A binder for this site on N-acetylmuramic acid 6-phosphate etherase, from Actinomycetes, had to reconcile charged and nonpolar chemistry. Two helical stretches and a short loop present carboxylates and basic side chains among patches of hydrocarbon, and covering the hydrocarbon risks stripping water from the charges. All structures and outcomes described here were computed, not measured.

Target sequence: MPIIYIDGPPGLSQSAKKELVQEVTRAADEAYHVPDVRIWLRETPAADYAQDGVLGAQVRPIATLEAPELSSIETKRRLVARIDAALTAAYDGHADTGSNMVFLNGYPLTQVGFAGRMQSDVPEMVELARQLAG

Starting binder sequence: SPEESEETIFFALERAARLAENPGYYEGFKFMVKMAYRRAGPRGRRRLRRLYDYVEELRRRGEEIDAEEALREALA

Structure prediction before any mutation:
Amino acid sequence: MPIIYIDGPPGLSQSAKKELVQEVTRAADEAYHVPDVRIWLRETPAADYAQDGVLGAQVRPIATLEAPELSSIETKRRLVARIDAALTAAYDGHADTGSNMVFLNGYPLTQVGFAGRMQSDVPEMVELARQLAG
Amino acid sequence: SPEESEETIFFALERAARLAENPGYYEGFKFMVKMAYRRAGPRGRRRLRRLYDYVEELRRRGEEIDAEEALREALA
Repeated sequence: MPIIYIDGPPGLSQSAKKELVQEVTRAADEAYHVPDVRIWLRETPAADYAQDGVLGAQVRPIATLEAPELSSIETKRRLVARIDAALTAAYDGHADTGSNMVFLNGYPLTQVGFAGRMQSDVPEMVELARQLAG
Repeated sequence: SPEESEETIFFALERAARLAENPGYYEGFKFMVKMAYRRAGPRGRRRLRRLYDYVEELRRRGEEIDAEEALREALA
């Protein structure tokens, strides 16, 4: 159930968007080993992007992950690097990819609901989360 | 409602096959196949069943699973 927001400029071709979401999905699969990876590609024109109070700056892509907490720093390092590479490949020529950010917002299963059910109450999810711990 | 494009089914099969390579991800593999199966049409379900059966047979024999070989078997 990783939820992933990707914020970047408009202008990617449909094939570039497809490659980006597939590579980000593969990166999430490697780290989390859970199905139901959901990605929102959000486009922000330069006119609506501000750097230090100035509109119209070159957009700096961000990936924000809402997913179960990972216990391994090495797993986190690989995930960040792989998502950064995916952003760089997709947005080269469209954004300042030298300054991508990747946020890993790990959540405990007691703080996430799915289809009206707290995920700490779902045995399959509890078992998958234990596998992430090690 | 089934979503059945060749690309969508191939990507689902690829993801599941990659998980199957690691025995520690077997629960994730089963869950991924199950989720994909619910949404697939007849061709996709046939391919997912082939992948599942192939992985189950190799696991029963204690054999290692290669994702590319498993994917080829599912698509055969």

The 76-residue minibinder approached the site with its first two helices and the loop between them. Each design was made from, and compared with, the incumbent, meaning the best design up to that point.

## Design 1: positions 7, 25 and 33

The first changes were E7->D, Y25->S and V33->F. Binder E7 formed a salt bridge with target K18, binder Y25 lay against target H33 and hydrogen-bonded to it, and binder V33 had no lasting contact. The combination was computed to be unfavorable. No reliable binding arrangement emerged, perhaps because two contacting side chains had been shortened at once.

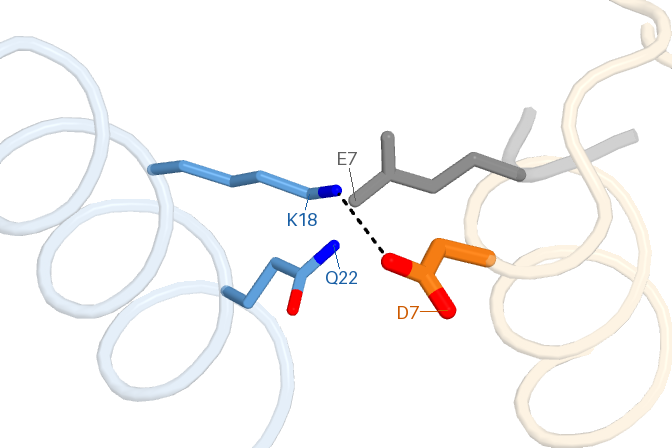
E7->D beside target K18 and Q22, with the old side chain gray, the new one orange and target residues blue. These views use one predicted model apiece and draw its polar contacts as dashes; the text follows the consensus of the predictions, so the two can differ.

## Design 2: positions 7 and 12

Here E7->D, at the partner of target K18, accompanied A12->V, at a binder position without steady target contact. The computed result was unfavorable, and the binder's placement was uncertain. Aspartate has less reach than glutamate, and valine suits a helix less than alanine; either could have contributed.

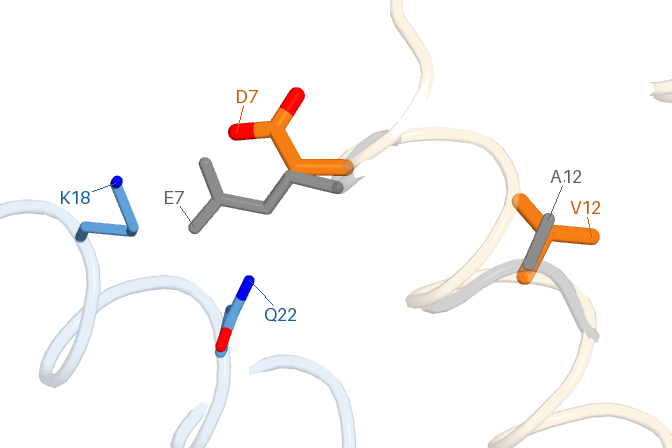
E7->D and A12->V, overlaid on the earlier design's pose, with target K18 and Q22.

## Design 3: positions 11, 14 and 31

This design combined F11->H, E14->P and F31->W. Binder F11 rested on target Q22, T25 and R26, binder E14 paired with target R26, and binder F31 covered target P35, M125 and L128. Together the changes were computed to be unfavorable. The model could not place the binder confidently. Proline, which interrupts helical hydrogen bonding, was a plausible but unproven cause.

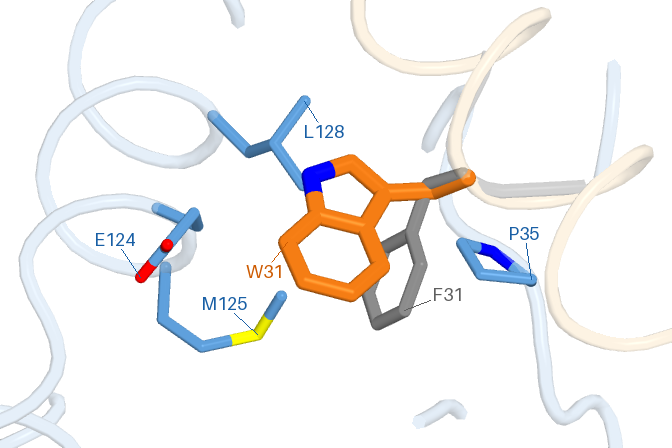
F31->W, overlaid on the earlier design's pose, near target P35, E124, M125 and L128.

## Design 4: position 25

Y25->W altered the binder loop residue that contacted and hydrogen-bonded to target H33. The change was computed to be favorable, and this design became the incumbent. Tryptophan kept both interactions and also reached target E30, while binder K34 gained a salt bridge with target E124. The indole probably helped by offering more surface while retaining a hydrogen-bond donor.

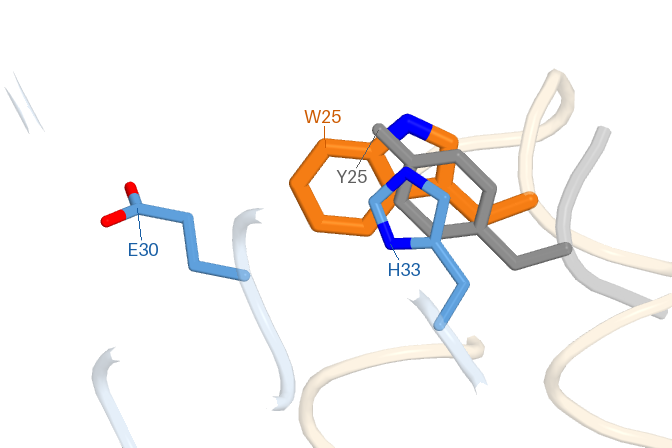
Y25->W with target E30 and H33.

## Design 5: positions 31 and 35

F31->M and M35->F exchanged two side chains on the binder's second helix. Both had touched target P35, and binder F31 also touched target M125. The swap, computed to be favorable, was carried forward. Binder M31 kept only the proline contact, whereas binder F35 met target P35 and D36. The ring may have fitted the target loop better from its new position, although neither change was tested alone.

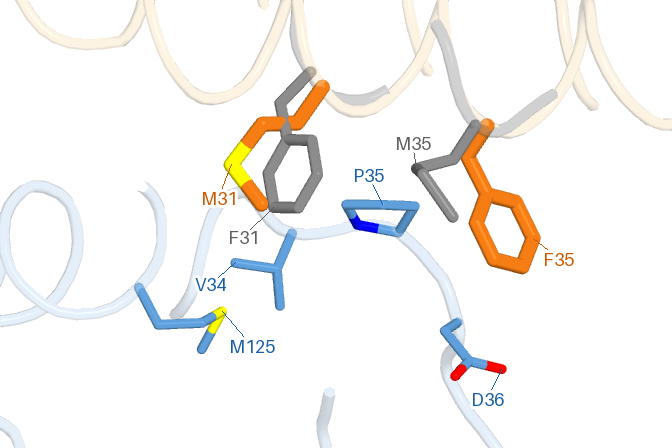
F31->M and M35->F near target V34, P35, D36 and M125.

## Design 6: position 18

R18->F replaced a first-helix arginine that made no consistent contact with the target. The computed effect was favorable, giving a new incumbent. Binder F18 lay across target D29 and E30, while binder E27 drew back from target Q131. Even acidic residues have methylene groups, and these probably gave the ring a surface to rest on.

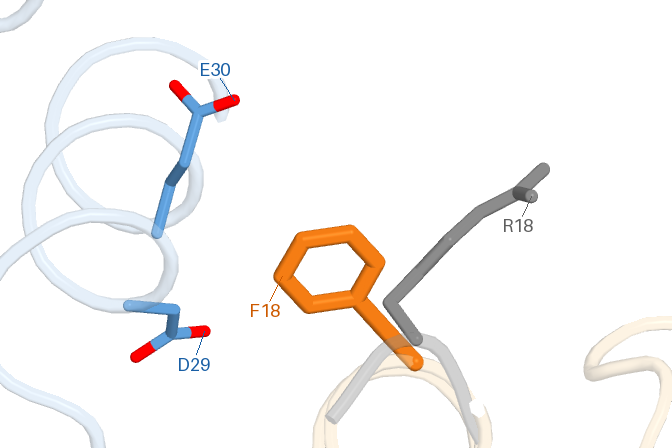
R18->F with target D29 and E30.

## Design 7: positions 7, 18 and 27

The changes were E7->Q, F18->L and E27->K. Binder E7 paired with target K18, binder F18 covered target D29 and E30, and binder E27 grazed target Q131. This set was computed to be unfavorable. Binder Q7 traded the salt bridge for a hydrogen bond, binder L18 lost steady contact, and binder K27 only brushed target E127 and Q131. Either of the first two effects could have been responsible.

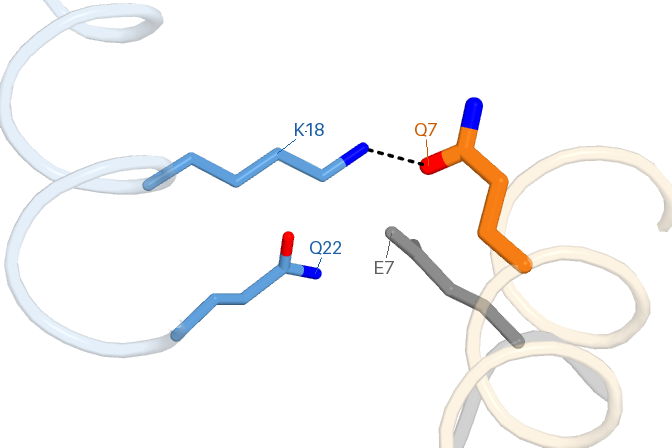
E7->Q with target K18 and Q22.

## Design 8: positions 11 and 18

F11->Y and F18->L altered the binder rings lying on target Q22, T25 and R26 and on target D29 and E30, respectively. The pair was computed to be strongly unfavorable. Binder Y11 retained only target T25, and binder L18 again made no lasting contact, although binder E27 regained target Q131. Tyrosine's hydroxyl may have displaced the ring, compounding the loss at position 18.

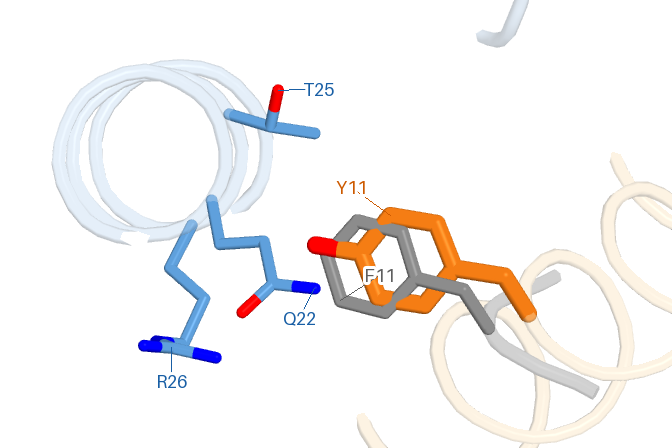
F11->Y with target Q22, T25 and R26.

## Design 9: position 27

E27->V replaced the binder glutamate that skimmed target Q131. The change was computed to be essentially neutral, so the incumbent stayed. Binder V27 touched target E127, and binder M31 added target E124. Valine may have been too short to bury much surface.

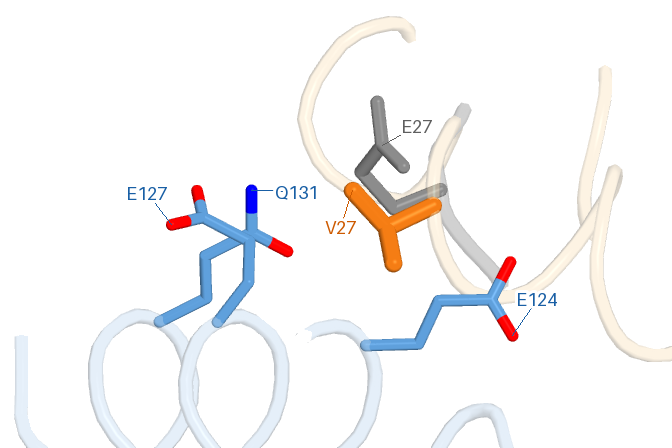
E27->V near target E124, E127 and Q131.

## Design 10: position 15

Binder R15 lay against target T25 and D29 and formed a salt bridge with the aspartate. Its replacement, R15->K, was computed to be highly unfavorable. No dependable pose was found, even though the charge was conserved. This suggested a need for arginine's longer reach and flat guanidinium group, which can engage both oxygens of a carboxylate.

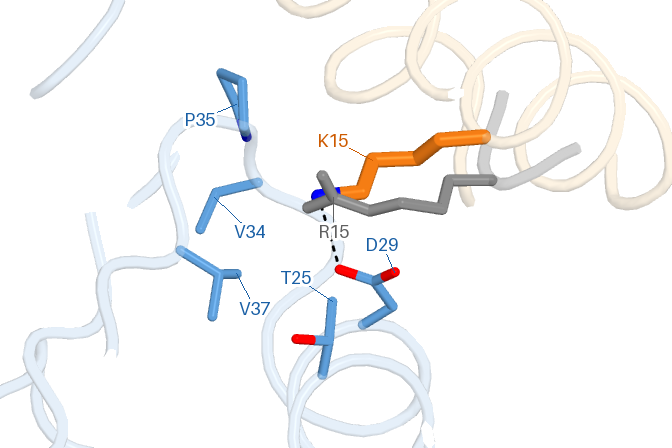
R15->K near target T25, D29, V34, P35 and V37.

## Design 11: positions 7, 15 and 18

E7->S, R15->Y and F18->L altered the binder's salt bridges to target K18 and D29 and its ring over target D29 and E30. The computed outcome was very unfavorable. The binder could not be positioned reliably, probably because the first helix had lost several anchors together.

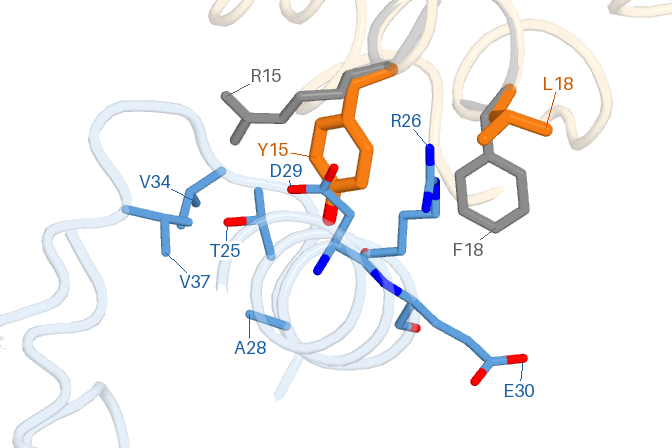
R15->Y and F18->L, overlaid on the earlier design's pose, near target T25, R26, A28, D29, E30, V34 and V37.

## Design 12: positions 25 and 35

W25->Y and F35->M restored two starting residues. In the incumbent, binder W25 contacted and hydrogen-bonded to target H33, and binder F35 touched target P35 and D36. The reversion was computed to be unfavorable. Both replacements kept the same partners, so the contacts did not explain the result; the larger side chains may simply have covered them better.

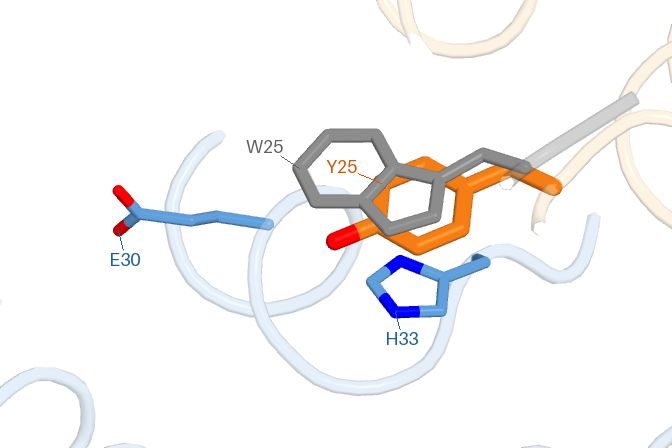
W25->Y with target E30 and H33.

## Design 13: positions 14, 27 and 66

This design made the changes E14->S, E27->L and D66->S. Binder E14 and E27 only grazed target R26 and Q131, respectively, and binder D66 had no steady contact. The three were computed to be favorable and entered the incumbent together. Neither serine engaged the target, but binder L27 nestled against target E124, E127 and L128. Binder E7 also settled against target K18, and binder M31 against target E124. Leucine, reaching farther than valine, was the likeliest contributor, though removing negative charge near an acidic surface may also have helped.

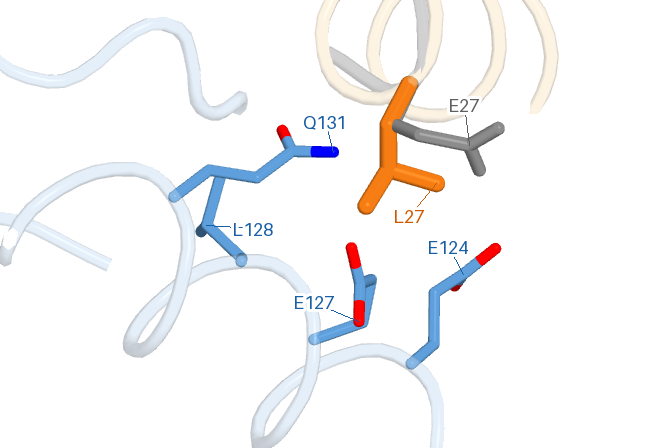
E27->L near target E124, E127, L128 and Q131.

## Design 14: position 18

F18->S removed the binder ring covering target D29 and E30. On its own, this change was computed to be unfavorable. Serine made no persistent contact, like arginine and leucine before it, which supported the inference that a broad, flat side chain suited this position.

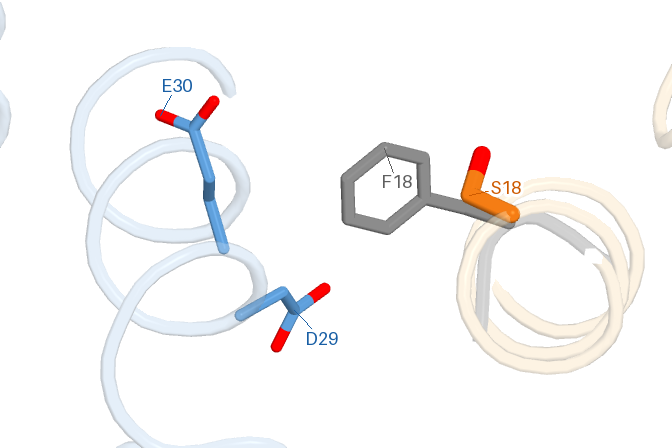
F18->S with target D29 and E30.

## Design 15: positions 7, 19 and 31

E7->G, L19->H and M31->K were introduced together. Binder E7 paired with target K18, binder L19 touched target H33, and binder M31 lay on target P35 and E124. The design was computed to be markedly unfavorable. Binder G7 lost contact, and binder L27 withdrew from target E127 and L128. Binder H19 added target D29, binder K31 formed a salt bridge with target E124, and binder R15 hydrogen-bonded to the backbone of target P35. These gains apparently did not offset the lost contacts and glycine's poor helix propensity.

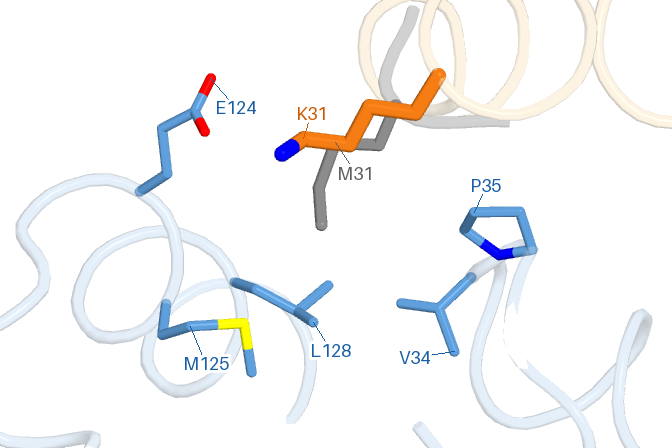
M31->K near target V34, P35, E124, M125 and L128.

## Design 16: positions 11 and 15

F11->L and R15->Y replaced the binder ring on target Q22, T25 and R26 and the arginine paired with target D29. The computed effect was severely unfavorable. As with every replacement of binder R15, no trustworthy pose remained, though the leucine's share could not be separated.

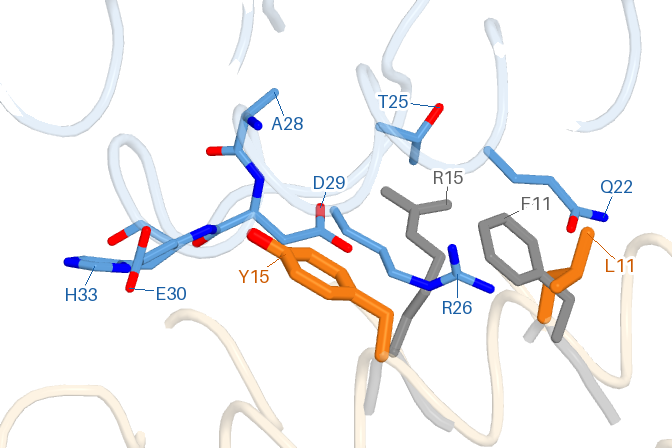
R15->Y and F11->L, overlaid on the earlier design's pose, near target Q22, T25, R26, A28, D29, E30 and H33.

## What the target asks of a binder

Design 13 was the best overall. It carried E14->S, R18->F, Y25->W, E27->L, F31->M, M35->F and D66->S, had a confidently modelled interface, and was computed to be far more favorable than the start.

Final binder sequence: SPEESEETIFFALSRAAFLAENPGWYLGFKMMVKFAYRRAGPRGRRRLRRLYDYVEELRRRGEEISAEEALREALA

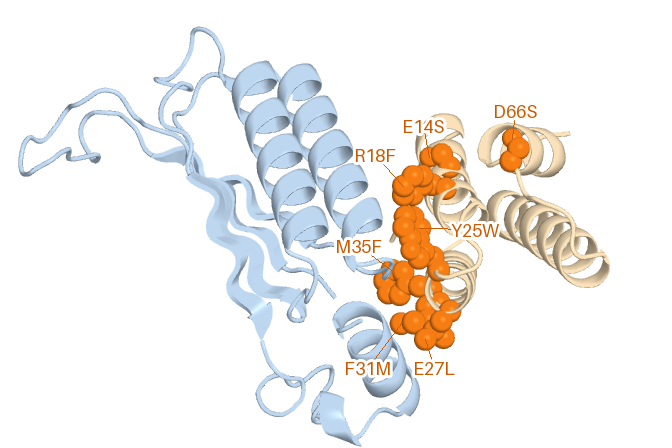
The final complex, with the target pale blue, the binder pale orange and side chains that differ from the start as orange spheres.

On the binder's first helix, the predictions favored R15 against target D29, where even lysine was a poor substitute, and F18 across target D29 and E30. They also supported keeping binder E7 for target K18, binder F11 for target Q22, T25 and R26, and binder L19 for target H33, although these were only varied in combination.

In the binder's loop, they favored W25, a large ring able to hydrogen-bond with target H33. On its second helix, they favored nonpolar side chains: M31, M32 and F35 around target P35, and L27 against target E124, E127 and L128. They argued against replacing the arginine, shrinking the contacting rings, putting proline or glycine in the first helix, or trading nonpolar contact for extra charge pairs.